Mutations in a nanobody directed at a Bacteroidales colicin-like immunity protein

A helix-borne tyrosine, set among aliphatic side chains and ringed by acidic ones, marks the site that this 117-residue nanobody faces on the self-protective colicin-like immunity protein from Bacteroidales. Every structure and binding outcome here is computed, not measured.

Target sequence: MASLDELIRQDEEENQQELAFIRSQIPADMKEFFSDSDILYIMDAIVDYYYSSGILEGDDEEVDIDMEKVADYVCKQAKKDNVGTFDPQDVFFIVQADLDYQEQNL

Starting binder: QLQLVESGGGLVQAGGSLRLSCTASGSTQLMGWFRQGPGKEREFVAYIDTNLGRAYYADSVKGRFTISRDNAKNTLYLQMNSLKSEDTAVYYCAAWFIEGGKIKKVWGKGTRVTVSS

Structure prediction before any mutation:
Amino acid sequence: MASLDELIRQDEEENQQELAFIRSQIPADMKEFFSDSDILYIMDAIVDYYYSSGILEGDDEEVDIDMEKVADYVCKQAKKDNVGTFDPQDVFFIVQADLDYQEQNL
Amino acid sequence: QLQLVESGGGLVQAGGSLRLSCTASGSTQLMGWFRQGPGKEREFVAYIDTNLGRAYYADSVKGRFTISRDNAKNTLYLQMNSLKSEDTAVYYCAAWFIEGGKIKKVWGKGTRVTVSS
């Protein structure tokens, strides 16, 4: 069984790969508006939406992802957490890039 | 198609512990556990994000159950401590995928846990 330190290091490497992918996919003018810490926050907030919305807890075999709702949630959480005030349309592109990353790594 | 195989179920006395395992046939993004008690609807127990290592629990199991994952082995674990009679259920492993703008789910066949007084 892997040690706790090994598991933590694996997670950090995977986060950096996902971050790099997202930065490569978003429009060039957006790359300057979002820091690495902003994007990492958004990645976590996307997962938090899935957990808090109850979408994963149901019996349904498939559930549609409403990217606009995800983006809105992320923006509200970012303001609540004093991370920043993000434009939902910009966050929408980050959400789409994140979904694209998750599909490729199946 | 991704396949999930659970193990570790059995008979245990109240207050005891069990560890469930679920081995996936391939890489998965999110994995978790559900359970279905006698005469009850299947209910959420816990899930873990394989990338961020973040775990979420149903209120009924918080503090007693711990979910974890070994990504190298594609294996999910559920450590169940301080077991109660109401934990008696068939426990199902689940995995979630993102495909075509949808979250899709696959189930294992389940492993039975019986908690006796």

Numbering is sequential along each chain, and residues are the binder's unless assigned to the target. Each round mutates the working design, the best so far.

1. The binder is altered by N51D+Y56F. Asn51 grazes target Asp11, Glu14 and Asn15, and Tyr56 rests on target Tyr51. The predicted grip stays about as it was, and the starting design is kept. Asp51 hydrogen-bonds to target Gln102 but sits near target Glu14 and Glu18, so repulsion may offset the bond. Phe56 preserves the packing, suggesting the hydroxyl is dispensable.

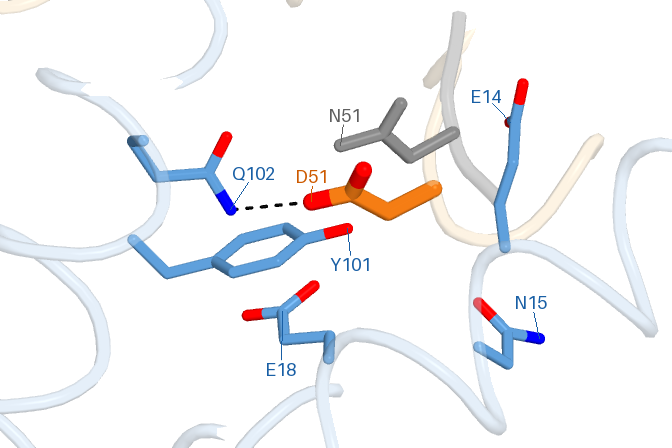
N51D, with the old side chain gray, the new one orange, and target residues including Glu14, Glu18 and Gln102 blue. Only one of the repeated predictions is pictured each time, with dashes for its possible hydrogen bonds; only those that persist from model to model count as bonds in the text.

2. In N51G+L52G+R54P+E99P, Leu52 starts against target Asp44 and Val47, Arg54 forms a salt bridge with target Asp48, and the other two are peripheral. The set appears to impair predicted binding severely and is discarded. The variant cannot be placed reliably, so its contacts are unknown. Lost packing, lost charge pairing or backbone distortion could each contribute.

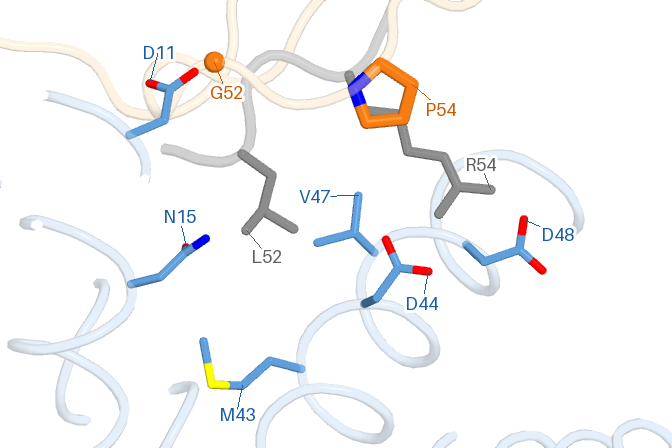
L52G and R54P laid onto the earlier pose, near target Asp44, Val47 and Asp48.

3. Y47F changes a tyrosine that lies on target Tyr51 and Leu56 and hydrogen-bonds to the former's backbone. The mutation makes the modelled binder bind better and enters the working design. Phe47 keeps the packing without the bond, and Phe44 now also meets target Tyr51. This patch may prefer a nonpolar ring to a hydroxyl that must shed water.

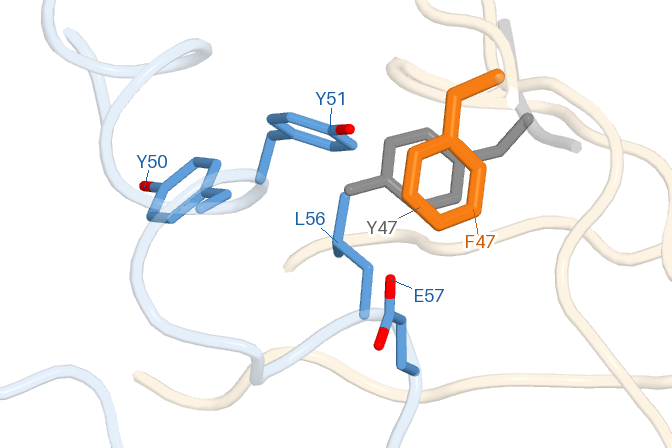
Y47F beside target Tyr51 and Leu56.

4. N51D+Y56S+G100Y+G101E alters peripheral Asn51, the Tyr56 ring on target Tyr51, and glycines whose backbones bond to target Glu103 and Ile65. The combination seems to hurt predicted binding greatly and is dropped. The backbone bonds survive and Glu101 reaches target Met67, but Ser56 leaves target Tyr51 and Asp51 lies near target Glu14. Losing a ring while adding acids against an acidic surface is a plausible cause.

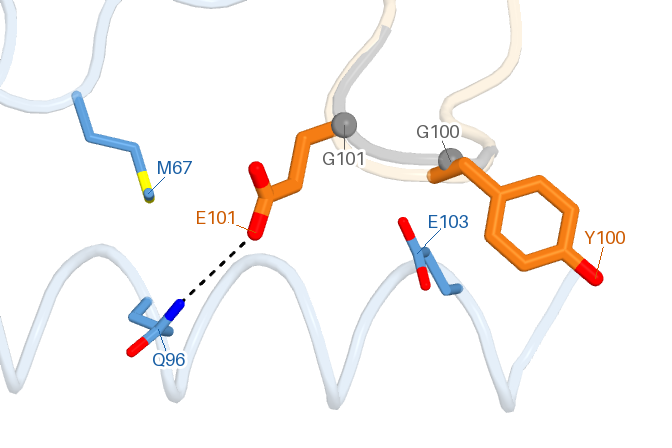
G101E and G100Y with target Met67, Gln96 and Glu103.

5. Q29Y+A55P replaces a glutamine touching target Gln102 and an alanine with no lasting target contact. The pair reads as a gain for predicted binding and is carried forward. Tyr29 spans target Val47, Tyr50 and Gln102, while Pro55 stays off the target. Broader packing is the likelier reason, although proline may also stiffen the backbone.

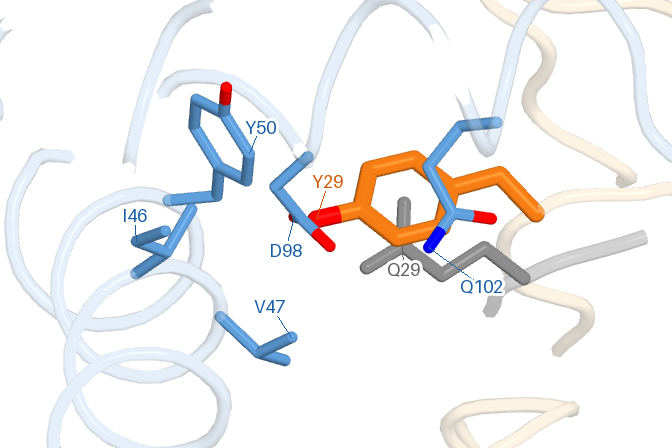
Q29Y among target Val47, Tyr50 and Gln102.

6. Y29V+F47Y+L52F+G53R changes the rings introduced in rounds 3 and 5, Leu52 on target Asn15, Met43 and Asp44, and the unengaged Gly53. Modelling suggests that the binder loses affinity, so the working design stands. Arg53 pairs with target Asp11 and Phe52 keeps the leucine's partners, but Val29 loses target Val47 and Tyr50, and Tyr47 loses target Leu56. The lost packing probably outweighs the new salt bridge.

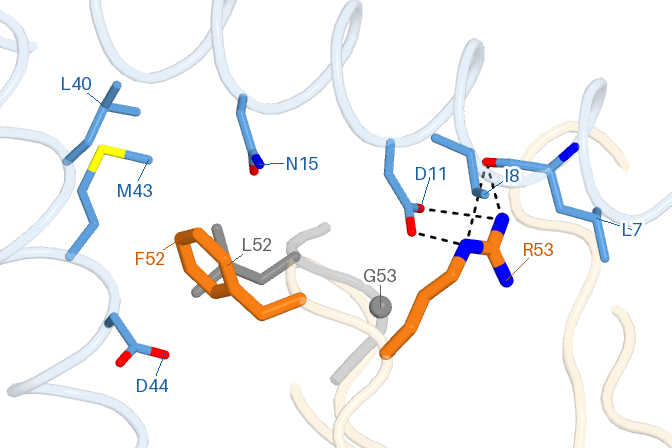
L52F and G53R near target Leu7, Asp11, Met43 and Asp44.

7. N51Q lengthens an amide that now hydrogen-bonds to target Glu18 and Gln102. The computed grip is essentially unchanged, and Asn51 stays. Gln51 holds only the bond to target Gln102, which suggests the other contributes little.

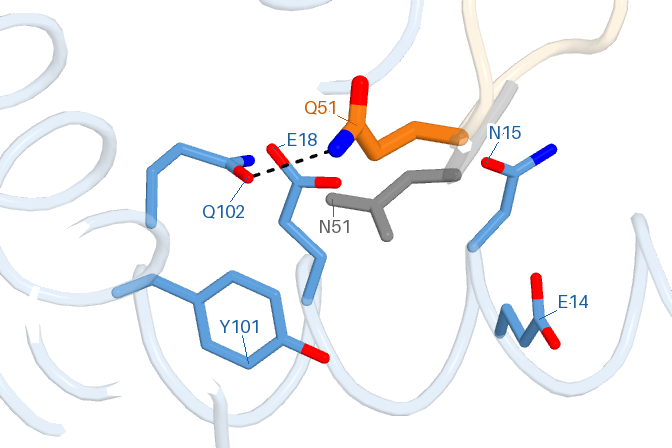
N51Q with target Glu18 and Gln102.

8. L30I+W96Y alters Leu30, which meets target Val47 and Leu56, and Trp96, which rests on that same leucine. The pair appears to improve predicted binding and joins the working design. Ile30 nestles against target Tyr50, Tyr51 and Leu56, while Tyr96 keeps its packing and hydrogen-bonds to the backbone of target Leu56. Either a closer hydrophobic fit or the added bond could be responsible.

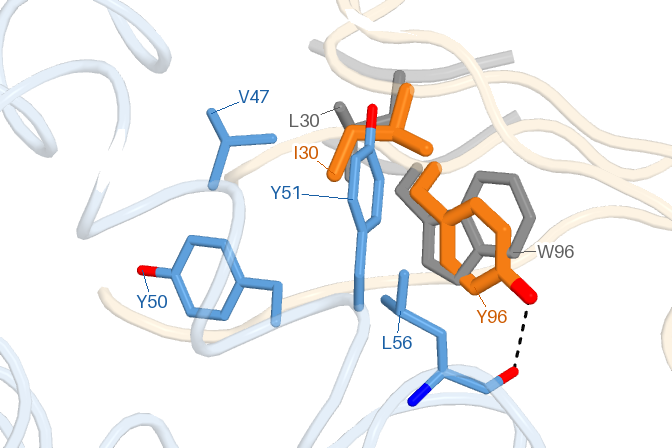
L30I and W96Y around target Tyr50, Tyr51 and Leu56.

9. Y29L+I48V replaces Tyr29, now on target Tyr50 and Gln102, and Ile48, which only brushes target Tyr51. The variant is predicted to bind about equally and is not kept. Leu29 retains the tyrosine's partners and Val48 remains marginal, so position 29 may need reach more than aromaticity.

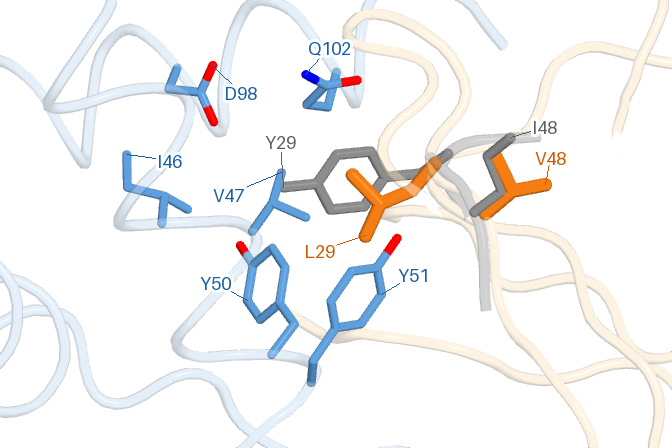
Y29L and I48V with target Tyr50, Tyr51 and Gln102.

10. E99L removes an acid that skims target Glu103. It seems not to matter for computed binding, and Glu99 remains. Leu99 only grazes target Glu103 and Leu106, so this side chain is probably too peripheral for its charge to count.

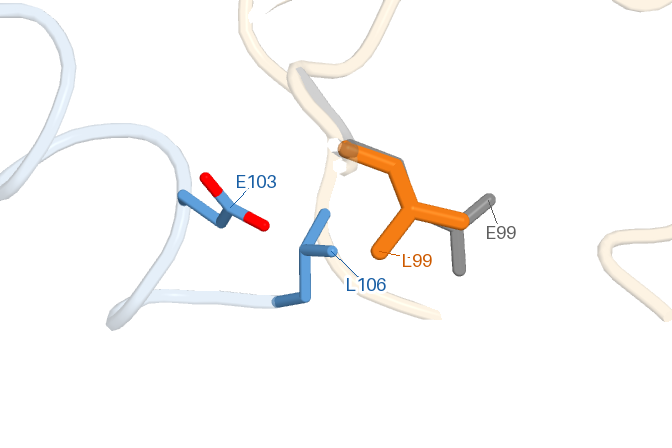
E99L near target Glu103 and Leu106.

11. G100S adds a side chain where the binder's backbone bonds to target Glu103. This is a non-event for predicted binding, and glycine is retained. Ser100 makes the same bond, as expected of a main-chain contact.

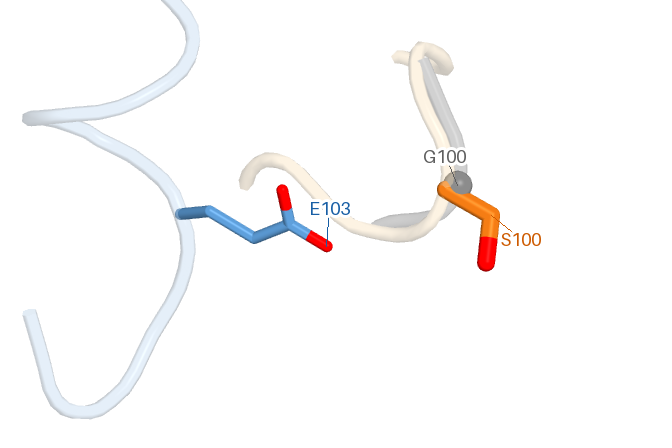
G100S beside target Glu103.

12. N51K+I98F changes Asn51, bonded to target Glu18 and Gln102, and Ile98, lodged against target Leu99, Gln102 and Glu103. Modelling suggests a loss of affinity, and both are set aside. Lys51 trades the hydrogen bonds for contact with target Tyr101, while Phe98 additionally reaches target Tyr50 and Ile65. The contacts do not clearly explain the loss, though the larger ring may crowd its niche.

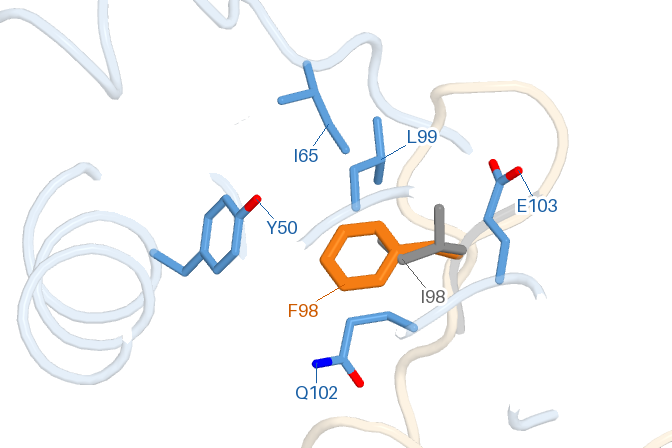
I98F among target Tyr50, Ile65, Leu99, Gln102 and Glu103.

13. N51G, now alone, deletes the amide bonded to target Glu18 and Gln102. The predicted grip is left much as it was, and the working design is unchanged. Gly51 hardly meets the target, while Leu52 gains contact with target Asn15. The amide's bonds thus look dispensable, and their loss alone is unlikely to explain rounds 2 or 12.

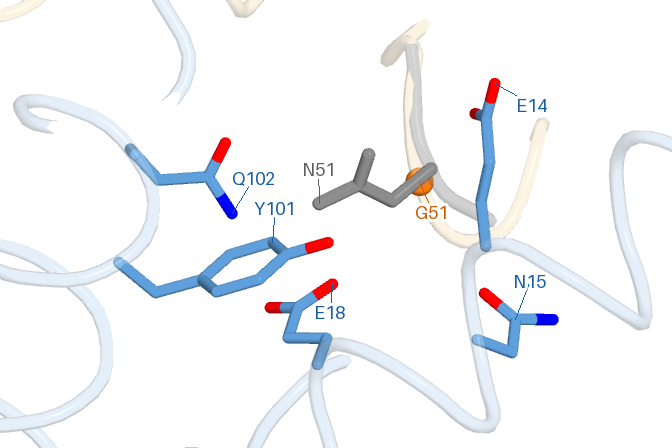
N51G near target Asn15, Glu18 and Gln102.

14. L52I+K104H alters Leu52, on target Met43 and Asp44, and Lys104, salt-bridged to target Glu62. The pair appears to have little effect on predicted binding and is not adopted. Both new side chains keep the packing, but His104 lacks the salt bridge, which may be too solvent-exposed to add much.

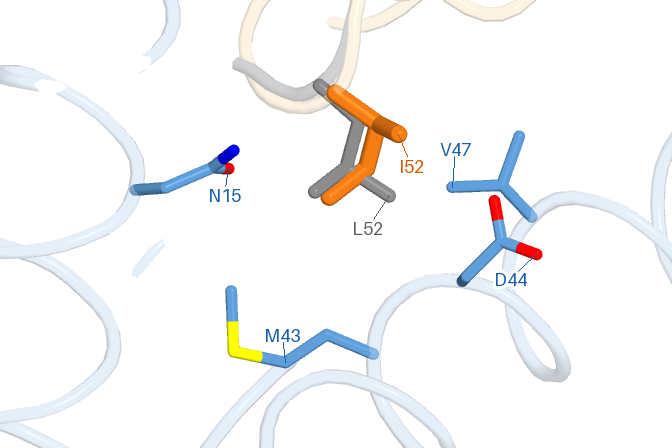
L52I against target Met43 and Asp44.

15. The next set is F47W+D49A+T50N+K105R. Phe47 covers target Tyr51 and Leu56, Asp49 leans on target Val47, and Thr50 skirts target Asp11 and Glu14. Lys105 bonds to the target backbone at Leu56, Gly58 and Glu61. Together the mutations make the modelled binder bind better, and all are kept. Trp47 extends to target Glu57, Ala49 keeps the aspartate's contacts without its charge, and Asn50 bonds to target Gln102. Arg105 adds a bond to the backbone of target Asp60 and a salt bridge with target Glu61. Better charge matching and wider packing may both help, but no mutation can be credited alone.

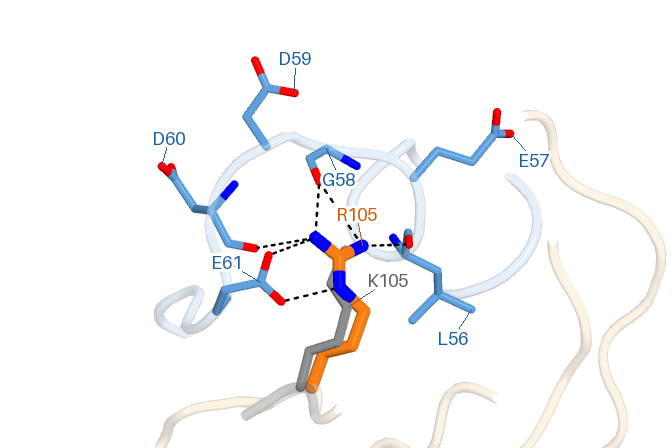
K105R along target Leu56 to Glu61.

16. P55N+Y96I replaces a proline lying off the interface and the tyrosine that both touches and hydrogen-bonds to target Leu56. The pair seems to hurt predicted binding and is rejected. Ile96 still touches the leucine but cannot make the bond, and Asn55 finds no steady partner. The missing hydroxyl is a likely cause, though a looser backbone at position 55 could contribute.

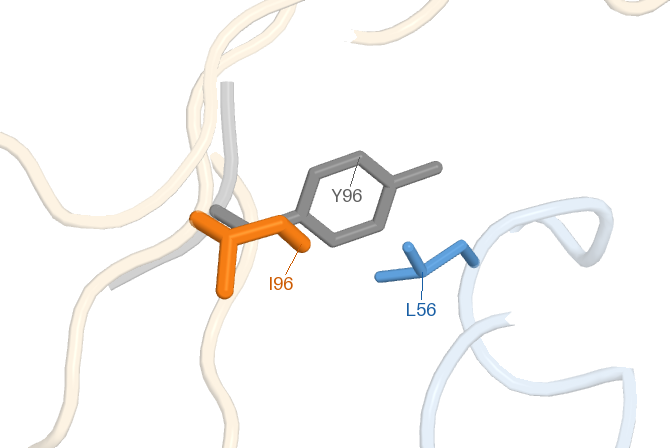
Y96I beside target Leu56.

17. R105H exchanges the arginine that bonds along the target backbone and pairs with target Glu61. This is a loss for predicted binding, and arginine stays. His105 keeps bonds to the backbone of target Asp60 and Glu61, but gives up the salt bridge and the bonds to target Leu56 and Gly58. Shorter and mostly neutral, histidine probably cannot span this acidic loop.

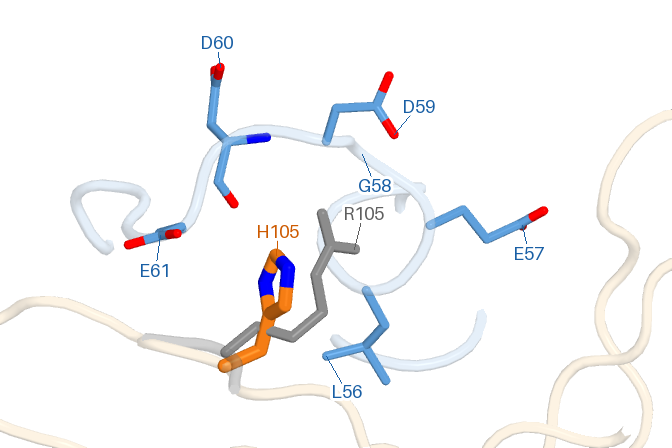
R105H along target Leu56 to Glu61.

The best design overall comes from round 15. It carries Q29Y+L30I+Y47W+D49A+T50N+A55P+W96Y+K105R and is predicted to bind far better than the starting nanobody.

Final binder: QLQLVESGGGLVQAGGSLRLSCTASGSTYIMGWFRQGPGKEREFVAWIANNLGRPYYADSVKGRFTISRDNAKNTLYLQMNSLKSEDTAVYYCAAYFIEGGKIKRVWGKGTRVTVSS

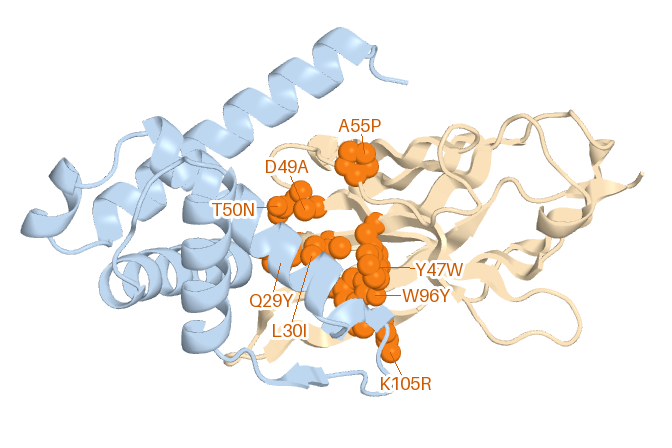
The final complex, with the target pale blue, the binder pale orange, and side chains that differ from the start as orange spheres.

The predictions favor a binder that covers target Val47, Tyr50, Tyr51 and Leu56 with largely nonpolar side chains. This means phenylalanine or tryptophan at binder position 47, tyrosine or leucine at 29, and probably an aromatic ring at 56. Ile30, Ala49, Asn50, Pro55 and Tyr96 also belong to the favored design, although each arrives alongside other mutations. The target's acidic loop appears to want a long, positive hydrogen-bond donor at binder position 105, where arginine outperforms histidine. Backbone pairing from Gly101, Ile103 and Arg105 to target Ile65, Val63 and Glu61 supports the modelled interface, as do Ile98, an aliphatic residue at 52, and Arg54 against target Asp44 and Asp48.

Binder positions 51, 99 and 104 tolerate some substitution, and 100 accepts serine. On the less certain evidence of combined mutations, the predictions disfavor shrinking the packing residues at 29, 52 and 56, placing proline at 54, putting isoleucine at 96, enlarging Ile98, and accumulating acids against this already acidic target.